Minibinder mutations against Streptomyces EutA

The target is the ethanolamine utilization protein EutA from Streptomyces, possibly a single domain of it.

Target sequence: MPARLLSIPAVAAALDVDRRTVYRFIAAGDLPVIDLRTGPGRSRVRVPAAGLDEFISRRTVVPPAARR

Starting minibinder: LRRSLERLVRVLDAALASLEAAEAAGDTGVTSEDLQERVMPIRGNIDVKAAASKRIARRLKAVLPEDEPYTLAQLIRRLRRVRRMAARFAAEQ

The predicted pose of the binder on its target:
């Protein structure tokens, strides 16, 4: 199956945050990107869906099992 | 703070290299929208790399507003200025 790539607006919508927050996550190295660069001045940044899934997984809080 | 500003300078150098290559090639197909797509990641890097100083982050971002219709030459000039300021701030740390 082809890899699914998300635009920055799609990532912002999926996380329910401002686009500026998504760019901060990218700048911090928390979200991976692929640049589909179509020319020297033409950057097209996308987020692999798997990378977004891993980001969500890392940030998902699971209650500790120690209380069972 | 010094090391994160030095990393920002490296981000700016990479962006400048790409844009300067487009200018040297005489690329007339680069739109204002293409250039705005270059601005947003840089502003994000300023936020992250200068996070320890809101004053520094604000001063750097003021050179590079996000809703301005840049030409290629204008963006290159603005990024050179941001790069000089970031390097100066790093040296002062």
């Amino acid at each position: 199956m082809p890899a699914r790539l998300l635009s920055i607006p799609a990532v912002a919508a999926a996380l329910d945050v401002d686009r500026r927050t998504v760019y901060r996550f990218i700048a911090a190295g928390d979200l991976p990107v692929i640049d589909l660069r179509t020319g020297p001045g033409r950057s097209r940044v996308r987020v692999p869906a798997a990378g977004l899934d891993e980001f969500i997984s890392r940030r998902t809080v699971v209650p500790p099992a120690a209380r069972r | 703070l010094r090391r994160s500003l030095e990393r920002l300078v490296r981000v700016l150098d990479a962006a400048l290299a790409s844009l300067e290559a487009a200018e040297a090639a005489g690329d007339t197909g680069v739109t204002s929208e293409d250039l705005q797509e270059r601005v947003m990641p840089i502003r994000g890097n300023i936020d992250v790399k200068a996070a320890a100083s809101k004053r520094i982050a604000r001063r750097l971002k003021a050179v590079l507003p996000e809703d301005e219709p840049y030409t290629l030459a204008q963006l290159i000039r603005r990024l050179r200025r941001v790069r000089r300021m970031a390097a100066r701030f790093a040296a002062e740390q």

All structures and effects on binding described here are computed predictions, not laboratory measurements.

Design 1. L19F/V30I/E66V is made on the starting binder, the first reference, where L19 grazes target G41, V30 grazes target G41 and R42, and E66 forms a salt bridge with target R20. The design ranks far lower. It has no reliable placement on the target, so its contacts cannot be read. Removing the charge pair may contribute.

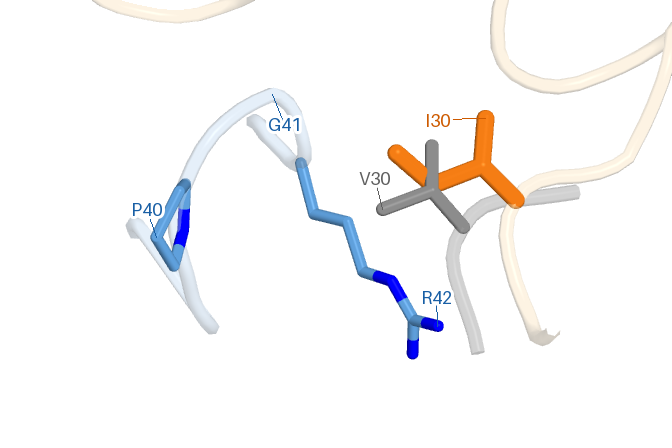
Binder V30I near target P40, G41 and R42, with the old side chain gray, the new one orange and target residues blue. Dashes in these pictures mark polar contacts in a single prediction; a bond that most other predictions lack is treated as absent in the text.

Design 2. P41I/K54P/A73S changes a helix 2 proline resting on target Y23 and two residues without stable target contacts. The result is a predicted gain, and this becomes the reference. I41 reaches both target Y23 and V45. Binder E37 now packs against target Y23 and hydrogen bonds to it and to the V45 backbone, while binder D27 loses its salt bridge to target R42. Isoleucine plausibly covers this hydrophobic patch better.

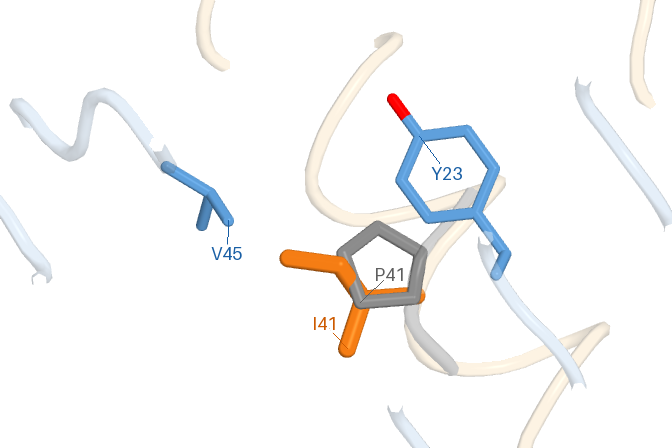
Binder P41I beside target Y23 and V45.

Design 3. D34M/E37K/V48I alters three helix 2 contacts: D34 pairs with target R44, E37 bonds to target Y23 and V45, and V48 lies against target R24, A27 and A28. A large predicted loss follows. The binder docks differently, with M34 on target R24, K37 paired with target D30, and I48 disengaged. The two acids may have helped fix the original orientation.

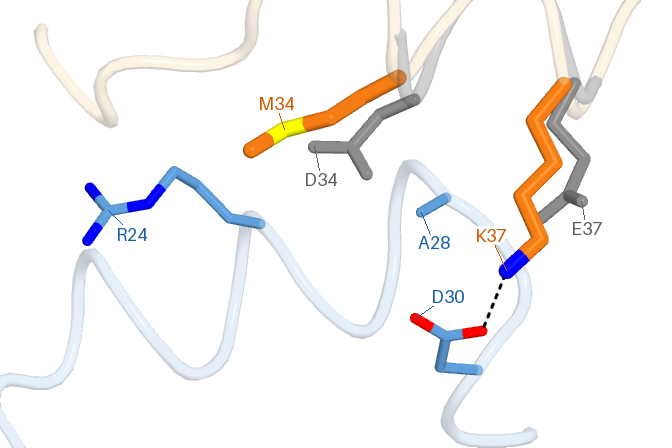
Binder E37K/D34M with target R24, A28 and D30, the old binder superimposed on the new pose.

Design 4. Before E33W/D34E/M40F, E33 brushes target R44, D34 pairs with that arginine, and M40 lies across target R19, R20 and Y23. The combination is predicted to be strongly deleterious. F40 keeps the same partners, W33 finds none, and E34 switches to target R42. Binder S18, A22 and V30 lose contacts with target P40 and G41, perhaps because the longer acid displaces this loop.

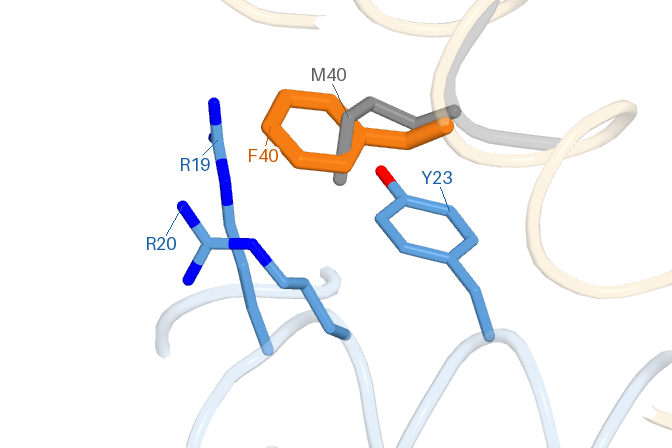
Binder M40F with target R19, R20 and Y23.

Design 5. I41E/V48Y/K49V replaces I41 on target Y23 and V45, V48 on target R24, A27 and A28, and K49, which hydrogen bonds to the target A27 backbone. It ranks far below the reference, and no dependable docking emerges. A charge on the hydrophobic patch, crowding by tyrosine and a missing hydrogen bond donor are all possible causes.

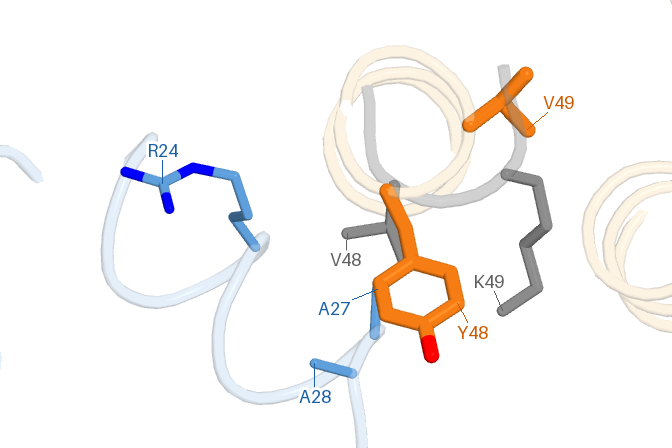
Binder V48Y/K49V with target R24, A27 and A28.

Design 6. S18Q/R38G/E66D acts on S18, hydrogen bonded to the target G41 backbone, R38, close to the like-charged target R37, and E66, packed and paired with target R20. The design ranks lower. Q18 only skims the target loop, G38 has no lasting contact, and D66 keeps the salt bridge without the packing. These losses probably outweigh any relief of repulsion.

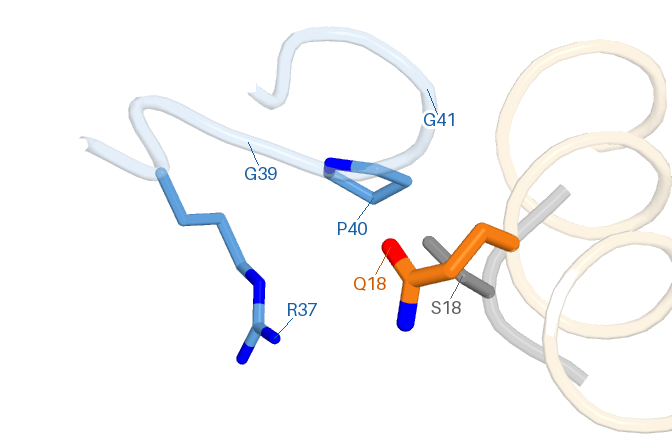
Binder S18Q with target R37, G39, P40 and G41.

Design 7. A22G removes a helix 1 methyl group that sits against target P40. The mutation is predicted to be neutral and is not kept. G22 lightly touches target P40 and G41, and binder S18 loses its bond to G41, suggesting that neither original contact is essential here.

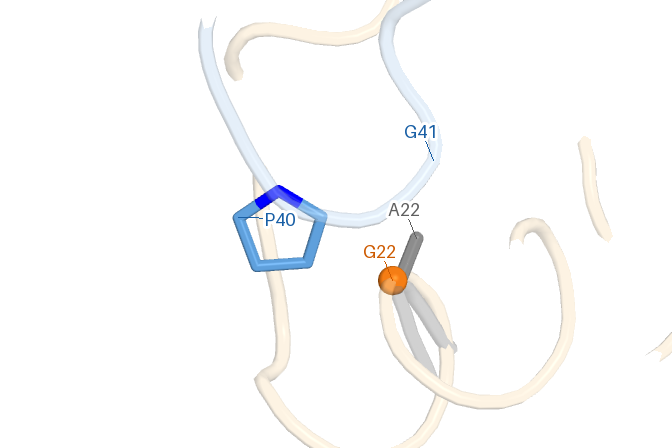
Binder A22G beside target P40 and G41.

Design 8. R38K exchanges one positive side chain for another near target R37. The rank is essentially unchanged, and the reference stays. K38 contacts target G41 and hydrogen bonds to target S43, while binder D27 regains target R42. These added contacts do not explain the flat result.

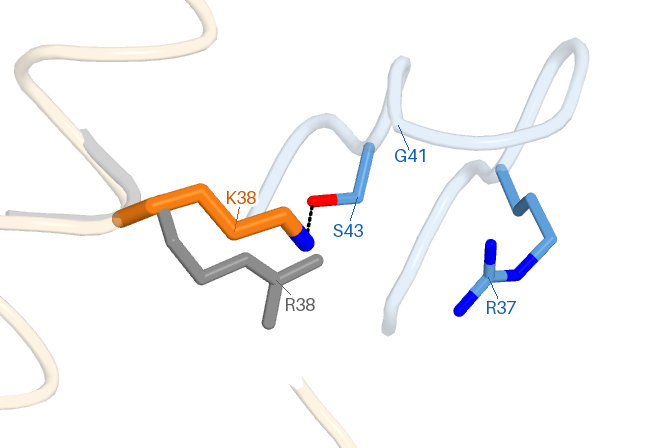
Binder R38K with target R37, G41 and S43.

Design 9. S18R/E37W/K49L replaces side chains that hydrogen bond to the target: S18 to G41, E37 to Y23 and V45, and K49 to A27. The predicted loss is large. R18 pairs with target D35 but lies against target R37, W37 packs without the old hydrogen bonds, and L49 disengages. Despite new contacts elsewhere, binder D47 loses its salt bridge to target R24 and binder V48 its packing there. The new contacts apparently cannot replace the polar network.

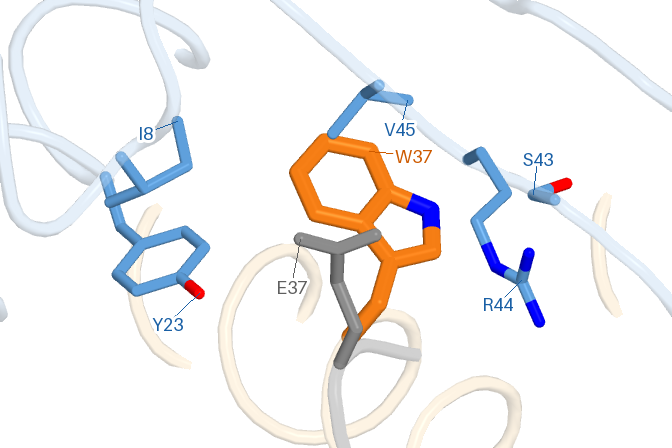
Binder E37W among target I8, Y23, S43, R44 and V45.

Design 10. I41P restores the starting proline where isoleucine touches target Y23 and V45. It ranks lower. P41 reaches only Y23, binder E37 loses its hold on that tyrosine, and binder S18 loses its bond to target G41. Because P54 and S73 remain, this reversal singles out I41 as a contributor to the predicted gain in design 2.

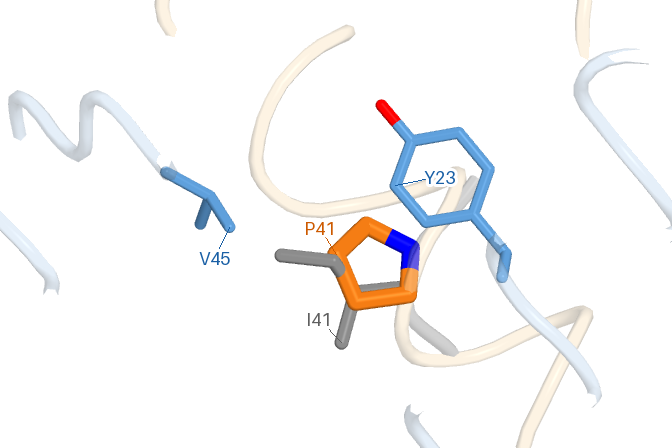
Binder I41P beside target Y23 and V45.

Design 11. N45M changes a helix 2 asparagine lying against target A27. This single mutation is predicted to be strongly deleterious. M45 still touches A27, but binder K49 loses its hydrogen bond to that residue's backbone. The longer side chain may disturb a close fit, although the contacts hardly account for so large an effect.

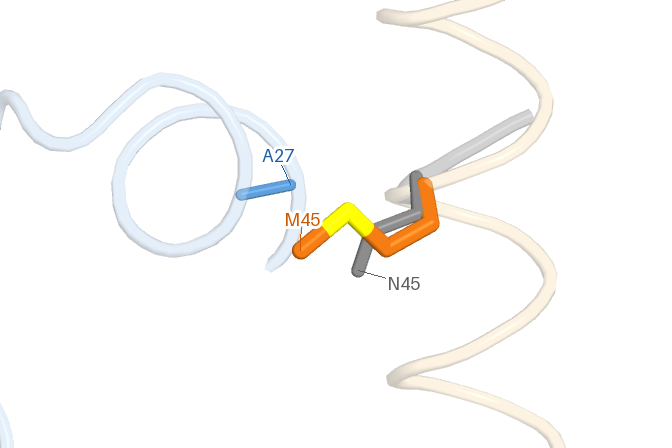
Binder N45M beside target A27.

Design 12. A21L/E33K/D47M alters A21 and E33, in marginal contact with target P40 and R44 respectively, and D47, packed and paired with target R24. The outcome is a predicted loss. The binder shifts, placing L21 on target P40, M47 on target A28 and K33 near the positive target R19, and binder D34 loses its salt bridge to target R44. Removing acids probably suits this arginine-rich surface poorly.

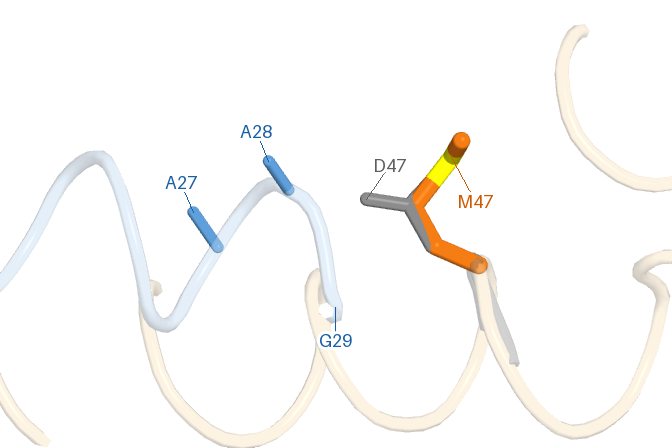
Binder D47M with target A27, A28 and G29, the old binder superimposed on the new pose.

Design 13. E37D shortens the acid that packs against target Y23 and bonds to both it and the target V45 backbone. The design ranks lower. D37 retains only the Y23 hydrogen bond, and new salt bridges elsewhere to target R19 and R42 do not compensate. Reach appears to matter here, since the charge is unchanged.

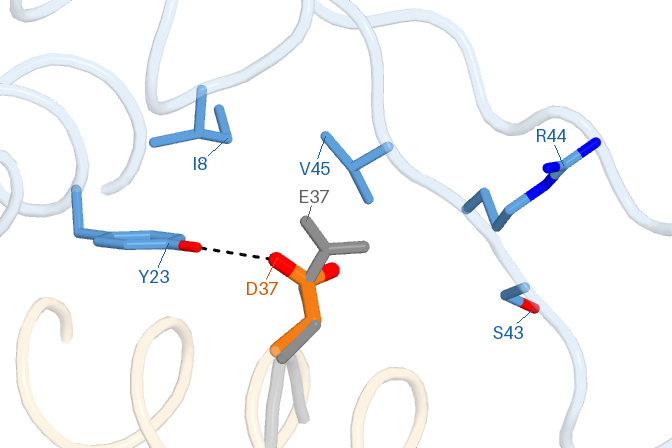
Binder E37D among target I8, Y23, S43, R44 and V45.

Design 14. D47E lengthens the acid paired with target R24. The predicted effect is neutral, so D47 stays. E47 preserves both packing and salt bridge, presumably because the flexible arginine accommodates either length.

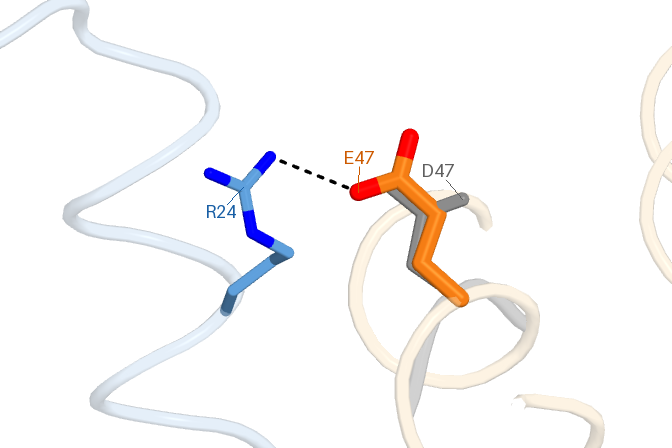
Binder D47E beside target R24.

Design 15. R38H replaces the helix 2 arginine close to target R37. It is predicted to be beneficial, and the design becomes the reference. H38 hydrogen bonds to the target G41 backbone and rests on target S43. Binder L19 gains contact with G41, and binder D34 and E37 with S43. A compact, mostly uncharged ring likely eases repulsion while engaging the loop, whereas lysine keeps the charge and glycine offers no side chain.

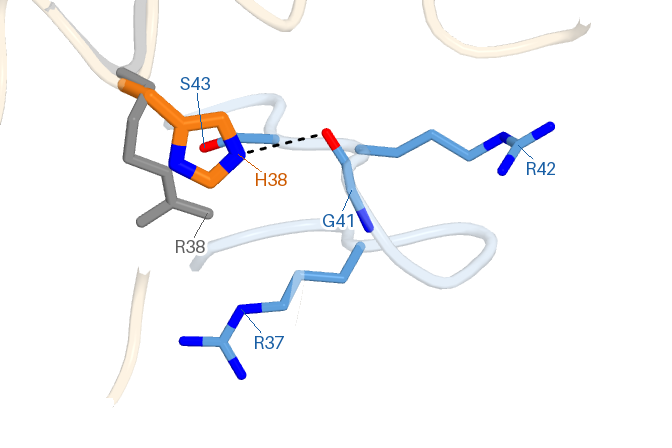
Binder R38H with target R37, G41, R42 and S43.

Design 16. E33D/D34A/E66L changes E33, which grazes target R44, D34, which now engages target R42, S43 and R44, and E66, paired with target R19 and R20. It ranks far lower. D33 has no stable partner, A34 only brushes target G41, and L66 meets target R20 with no charge to pair. Neighboring loop contacts also disappear. The lost salt bridges are the likeliest cause, though their shares cannot be separated.

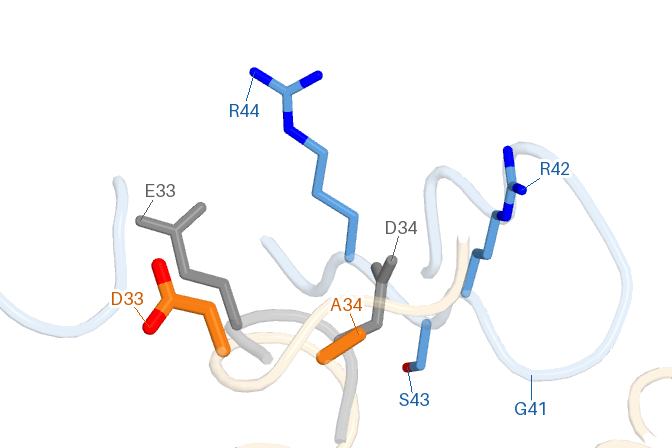
Binder D34A/E33D with target G41, R42, S43 and R44.

Design 17. G29A/D34N/N45D modifies G29, at the edge of target R42, D34, against target R42 through R44, and N45, on target A27. A predicted loss results. A29 and N34 both lie against R42, but N34 lacks the R44 salt bridge and S43 hydrogen bond, and D45 scarcely reaches A27. Either neutralizing position 34 or charging position 45 could be responsible.

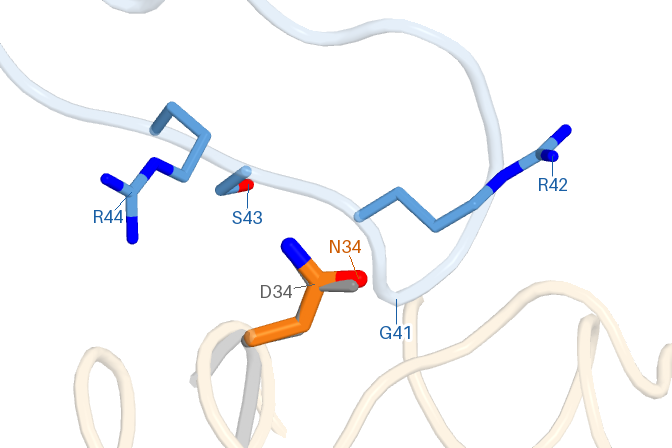
Binder D34N with target G41, R42, S43 and R44.

The best overall is design 15, which carries R38H/P41I/K54P/A73S. It ranks far higher than the start, and its interface is predicted with confidence.

Final sequence: LRRSLERLVRVLDAALASLEAAEAAGDTGVTSEDLQEHVMIIRGNIDVKAAASPRIARRLKAVLPEDEPYTLSQLIRRLRRVRRMAARFAAEQ

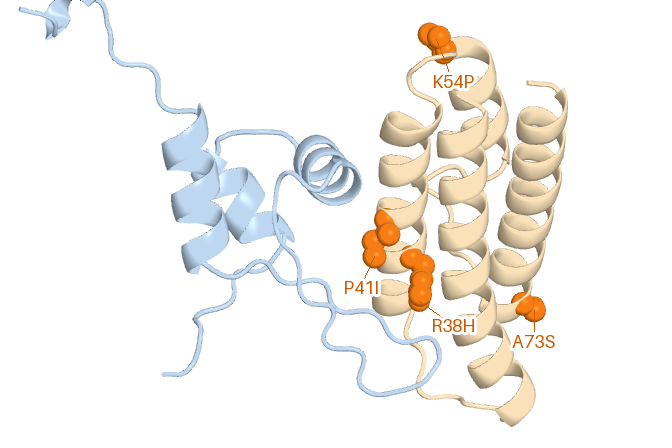
The final complex, with the target pale blue, the binder pale orange and side chains that differ from the start as orange spheres.

The predictions favor a binder whose helix 2 spans the target's helical face from R19 to A28 and its loop from P40 to V45. Against the target's Y23 and nearby helical residues, they favor hydrophobic M40, I41 and V48, with a compact, neutral N45 and a K49 that bonds to the target A27 backbone. Binder acids should meet the target's arginines: D34 with R44, aspartate or glutamate at 47 with R24, and E66 with R19 and R20. The evidence for positions 34 and 66 comes only from combined mutations.

At binder position 37, glutamate is favored for its reach across target Y23 and V45, and at 38, histidine for its fit against target G41 and S43. Helix 1 adds loop contacts, although A22 tolerates glycine. The predictions argue against aspartate at 37, proline at 41 and methionine at 45, and against combinations that replace the interface acids with hydrophobic or positive side chains.